# Mutating a nanobody against a bacterial transmembrane protein

The surface this nanobody covered was a patch of helices and loops, mixing aromatic, aliphatic and basic side chains, on a bacterial transmembrane protein (possibly just one domain of it). All structures and binding changes here came from computation, not experiment.

Target sequence: METAESILAFWFGADSDDARTAEQKKQLWWAKDSAADQEISTRFSACTAAAAQGALDEWRADPRGLLALILLTDQFPRNMYRGLPASFSFDAQALRWCKQALEQGDDHRLRPIERVFLYLPLEHSESLADQEQAVELFQQLCNEVPADQQAVFAGFRDFAIRHRDIIARFGRFPHRNAILGRTSTADEQAFLQTAGSSF

Starting nanobody: QVQLVESGGGLVQAGGSLRLSCAASGSISSDSDRGWYRQAPGKQRDFLAVIRDSGLIFYADSVKGRFTISRDNAKNTAYLQMNSLKVEDTAVYYCAALQNGYDAWDYWGQGTQVTVSS

Numbering runs sequentially along each chain, without an antibody scheme. Residues belong to the nanobody unless marked as the target's. Each design was compared with the parent sequence, meaning the best one up to that point.

## D103Q

D103, in CDR3, formed a salt bridge with target R78 and lay against target F88. With glutamine there, the modelled interaction got stronger, and the mutation was kept. Q103 rested against target R78, while Y102 gained a hydrogen bond to the backbone of target W29. Extra reach may have outweighed the lost charge.

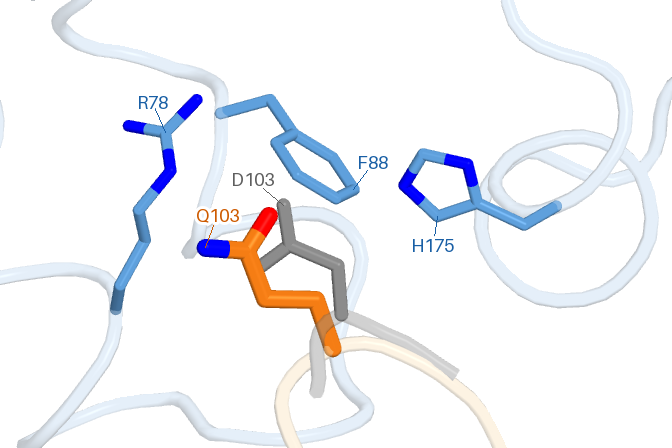
D103Q beside target R78, F88 and H175, with the old side chain gray, the new one orange and target residues blue. Dashes in these pictures mark polar contacts in a single prediction; a bond that most other predictions lack is treated as absent in the text.

## R52T/S54N

In CDR2, R52 lay along target R82 and hydrogen-bonded to its backbone, while S54 only grazed target Q38. This design was predicted to bind much more weakly and was dropped. It could not be placed reliably on the target. Losing the long arginine was a plausible cause, though both positions changed together.

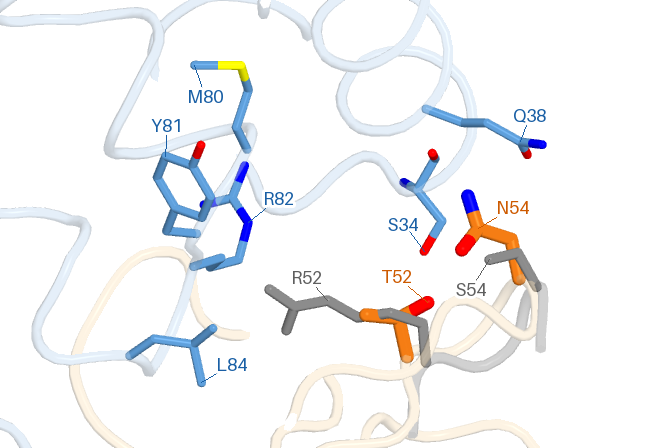
R52T/S54N overlaid on the parent's pose, near target Q38, Y81 and R82.

## N100T/Y102L

CDR3's N100 hardly reached target K32. Y102 contacted target W30 and hydrogen-bonded to target W29 and R82. Predicted binding tightened, making this the parent sequence. T100 stayed peripheral, and L102 nestled against target W30 and A31, keeping its backbone bond to target R82. Q103 gained hydrogen bonds to target S87 and the target R78 backbone, so the benefit may have come from the loop settling differently.

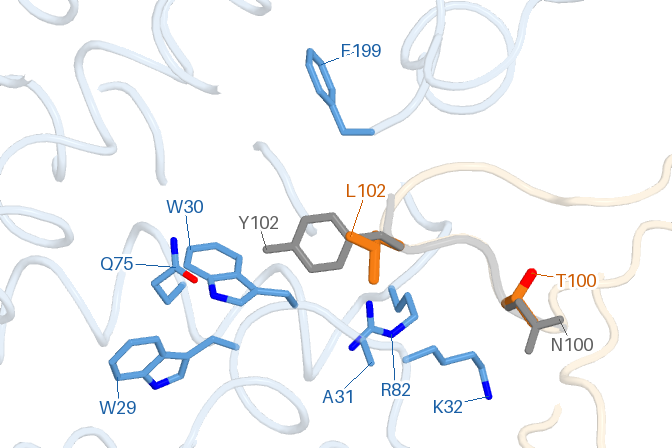
N100T/Y102L with target W30, A31, K32 and R82.

## Q103E/A104S

Q103 sat among target R78, R82, S87 and F88, whereas A104 merely brushed target H175, I179 and S198. The modelled interaction strengthened again, and both mutations were carried forward. E103 formed salt bridges with target R78 and R176, hydrogen-bonded to target H175 and lay against target F88. S104 remained marginal. Glutamate probably suited this basic pocket by combining glutamine's reach with aspartate's charge, although it was not introduced alone.

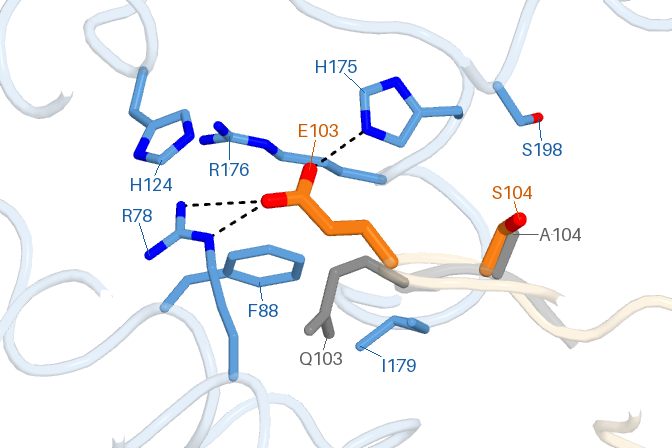
Q103E/A104S with target R78, F88, H175 and R176.

## L102Y

L102 leaned on target W30, A31 and K32, with its backbone bonded to target R82. Restoring tyrosine left predicted binding about the same, so leucine stayed. Y102 contacted target R78 instead, and F58 lost touch with target Y81. The ring apparently traded one set of contacts for a comparable one.

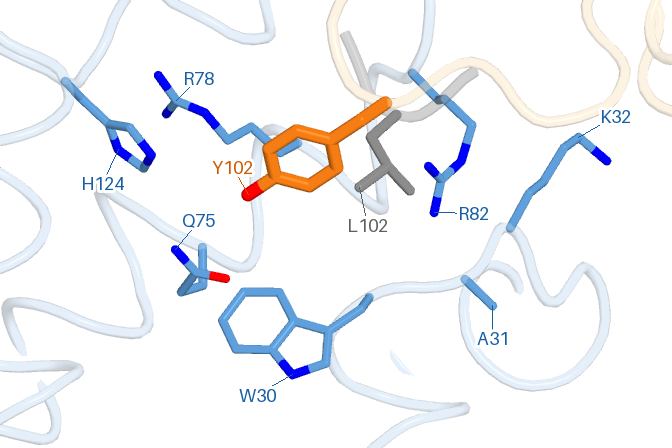
L102Y with target W30, A31, K32 and R78.

## D33N/R52S

D33, in CDR1, paired with the charge of target K32, and R52 hydrogen-bonded to the backbone of target M80 and R82. The modelled interaction got weaker, and the parent sequence stood. N33 still hydrogen-bonded to target K32, but S52 made no lasting contact, and L102 lost its bond to target R82. Despite new contacts from D31 and S104, removing the salt bridge, the arginine or both seemed costly.

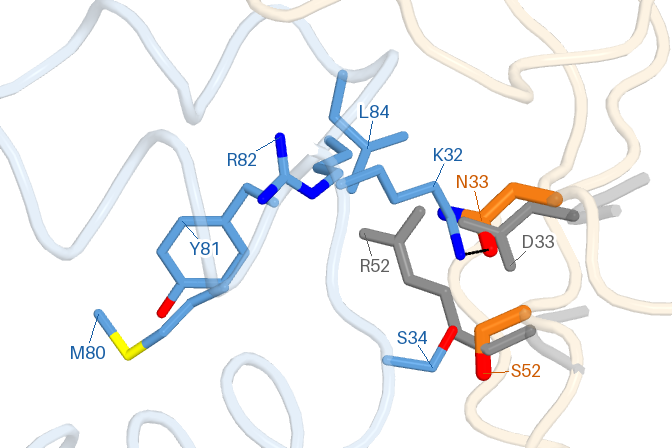
D33N/R52S with target K32, M80 and R82.

## T100N/G101S

Both CDR3 residues lay at the fringe, T100 near target K32 and G101 near target K32 and R82. Predicted affinity was essentially unchanged, and neither mutation was retained. The replacements stayed just as peripheral, which likely explained the tolerance. S104 picked up a hydrogen bond to target S198 without evident benefit.

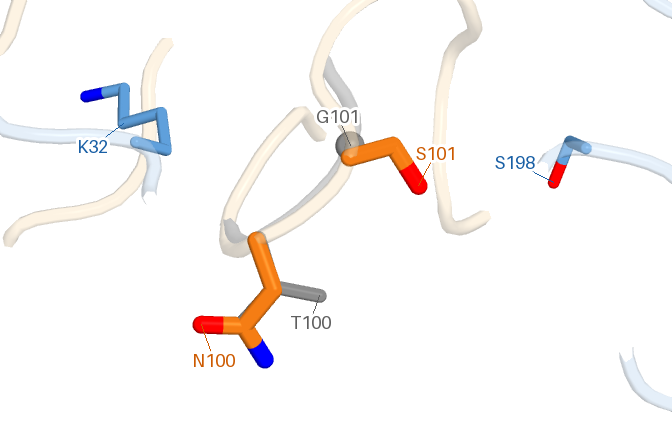
T100N/G101S with target K32 and S198.

## E103P

E103 engaged target R78, R176, H175 and F88. The proline design was predicted to bind far more weakly and was discarded. No dependable binding orientation emerged. Proline removed the carboxylate and constrained the backbone, either of which could have disrupted CDR3.

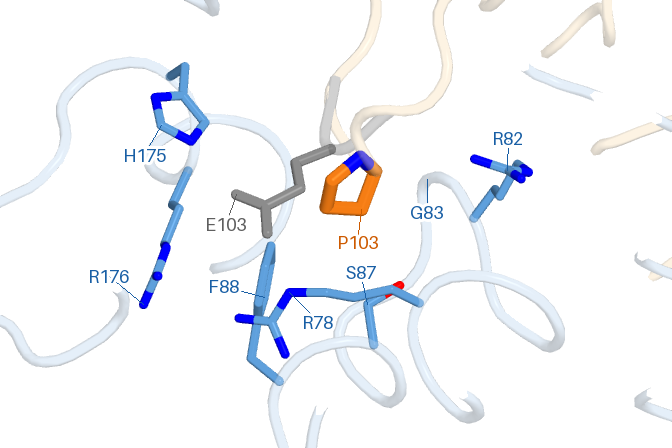
E103P with target R78, F88, H175 and R176.

## E103M

This mutation replaced the same glutamate, with its salt bridges to target R78 and R176, by methionine. Modelled binding fell sharply, so E103 remained. M103 still lay against target R78 and F88 but made no polar bonds. Since glutamine and methionine are similar in size to glutamate, the pocket seemed to need a polar tip as well as length.

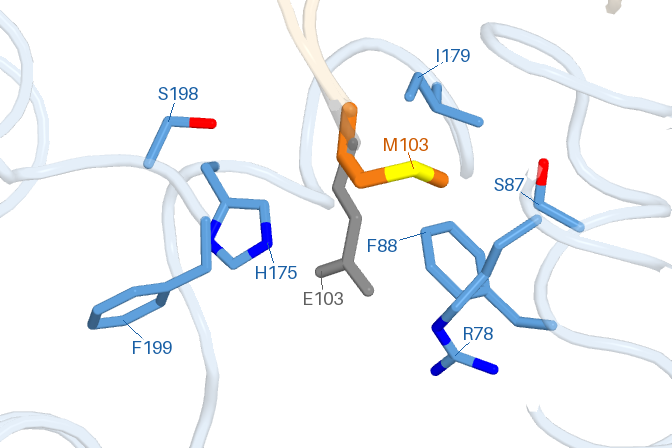
E103M with target R78, F88 and H175.

## V50R/E103M

V50, in CDR2, touched target L84, while E103 occupied the basic pocket. Together the mutations made the modelled interaction much weaker, and they were set aside. The position of the nanobody became uncertain. Arginine looked ill-suited to a leucine contact, but E103M was damaging enough alone to obscure its effect.

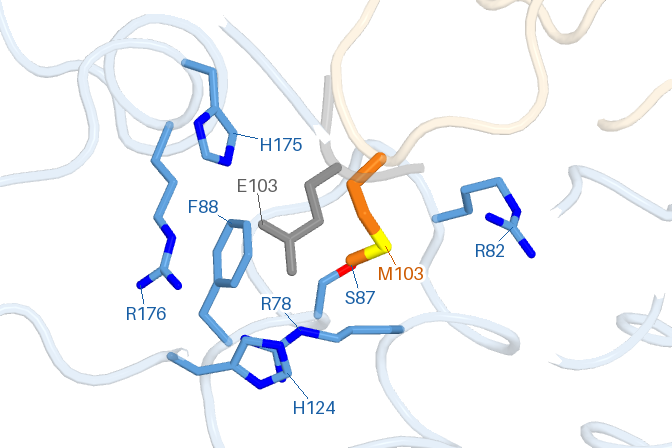
The E103M site of V50R/E103M, with target R78, H175 and R176.

## T100N/L102Y

T100 skirted target K32, and L102 covered target W30, A31 and K32. Reverting both made little difference to predicted binding, and the parent sequence was unchanged. This time Y102 hydrogen-bonded to target H124 and H163 and contacted target H175 and F199, while F47 lost target P85. The earlier advantage of T100/L102 thus appeared to depend on neighbouring residues 103 and 104.

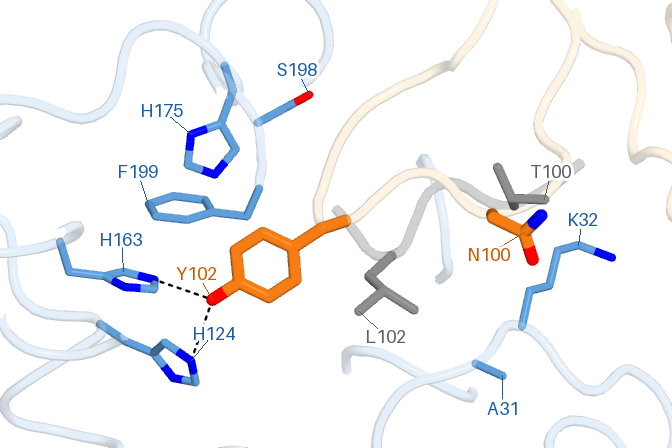
T100N/L102Y with target K32, H124, H163 and F199.

## F58I/G101R

F58, in CDR2, rested on target Y81 and L84, and G101 had scarcely any contact. This design was predicted to bind more tightly and became the parent sequence. I58 kept only target L84, R101 reached target S198, and S54 gained a hydrogen bond to target Q38. The backbones of L102 and E103 now bonded to that of target F199, though the salt bridge to target R176 was gone. Closer engagement of the target's C-terminus may have helped, but neither mutation was tested alone.

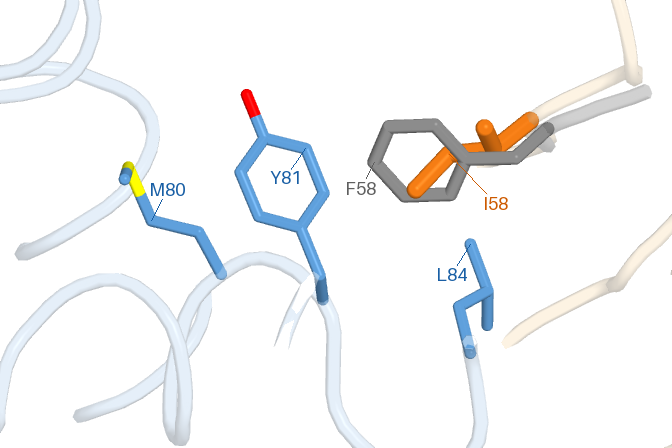
The F58I site with target M80, Y81 and L84.

## R101N/E103M

R101 lay against target S198, and E103 contacted target R78, F88, H175 and F199. A large drop in predicted affinity ruled this pair out. N101 hydrogen-bonded to target S198, M103 kept only nonpolar contact with target R78 and F88, and S54 lost target Q38. Methionine's effect on its own made it the likelier cause.

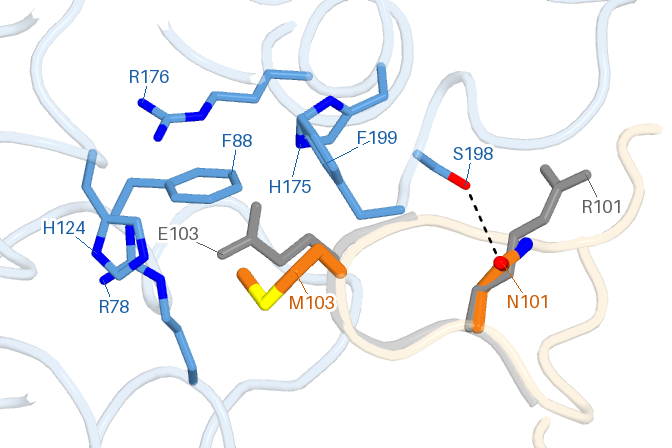
R101N/E103M with target R78, F88, H175 and S198.

## D53H/E103S

D53, in CDR2, hydrogen-bonded to target S34, while E103 held its salt bridge to target R78. The modelled interaction became far weaker, and neither change was adopted. No trustworthy arrangement of the complex was found. Serine was probably too short for the pocket, although histidine may also have contributed.

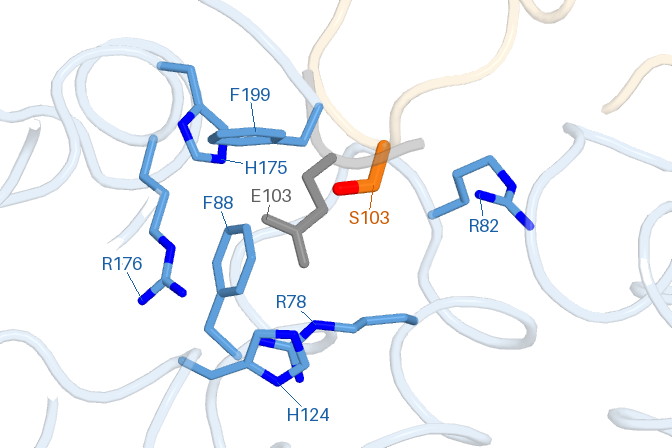
The E103S site overlaid on the parent's pose, with target R78, F88 and H175.

## D33E/L102I

D33 formed a salt bridge with target K32, and L102 contacted target W30, A31, K32 and F199. Predicted binding was much weaker, so the parent sequence stayed. E33 kept the salt bridge but approached the like charge of target D37. I102 lost target W30 and K32, and S54 lost target Q38, although D53 gained a salt bridge to target K32. Repulsion, a poorer fit for the β-branched isoleucine, or both could have been responsible.

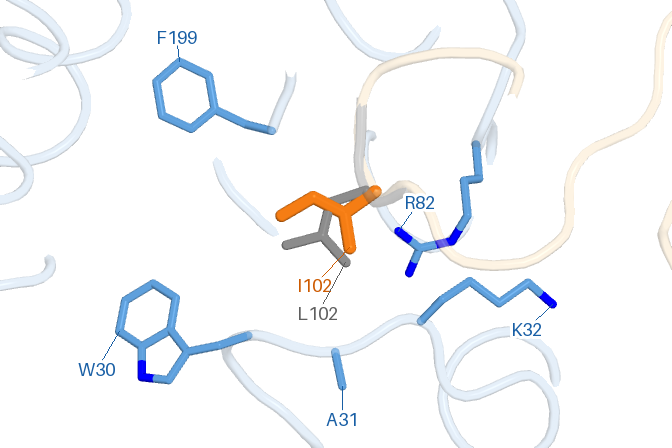
The L102I site with target W30, A31, K32 and F199.

## What the predictions favored

The best design carried F58I/N100T/G101R/Y102L/D103E/A104S. It was predicted to bind far more tightly than the start, with moderate confidence in the modelled interface.

Final nanobody: QVQLVESGGGLVQAGGSLRLSCAASGSISSDSDRGWYRQAPGKQRDFLAVIRDSGLIIYADSVKGRFTISRDNAKNTAYLQMNSLKVEDTAVYYCAALQTRLESWDYWGQGTQVTVSS

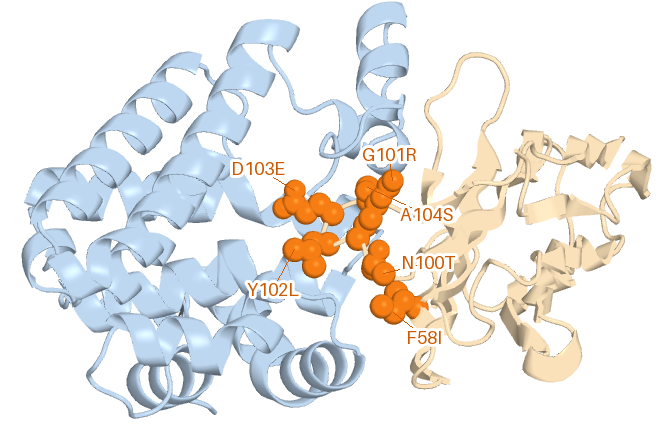
The final complex, with the target pale blue, the nanobody pale orange and side chains that differ from the start as orange spheres.

The clearest preference was for a long, polar side chain at 103, ideally glutamate, facing target R78 and H175. Position 102 accepted leucine or tyrosine, and 100 tolerated threonine or asparagine. The predictions also favored keeping D33 opposite target K32 and R52 along the target R82 backbone, though both were only mutated in pairs.

Hydrophobic F47, V50 and I58 covered target L84, and I58 with R101 was the preferred combination. Y37, W105 and W108 contacted target G83, I179 and A178 between them, but were never varied.

The predictions argued most firmly against proline or methionine at 103. With less certainty, they disfavored serine there, short residues at 52, and combining a longer acid at 33 with isoleucine at 102.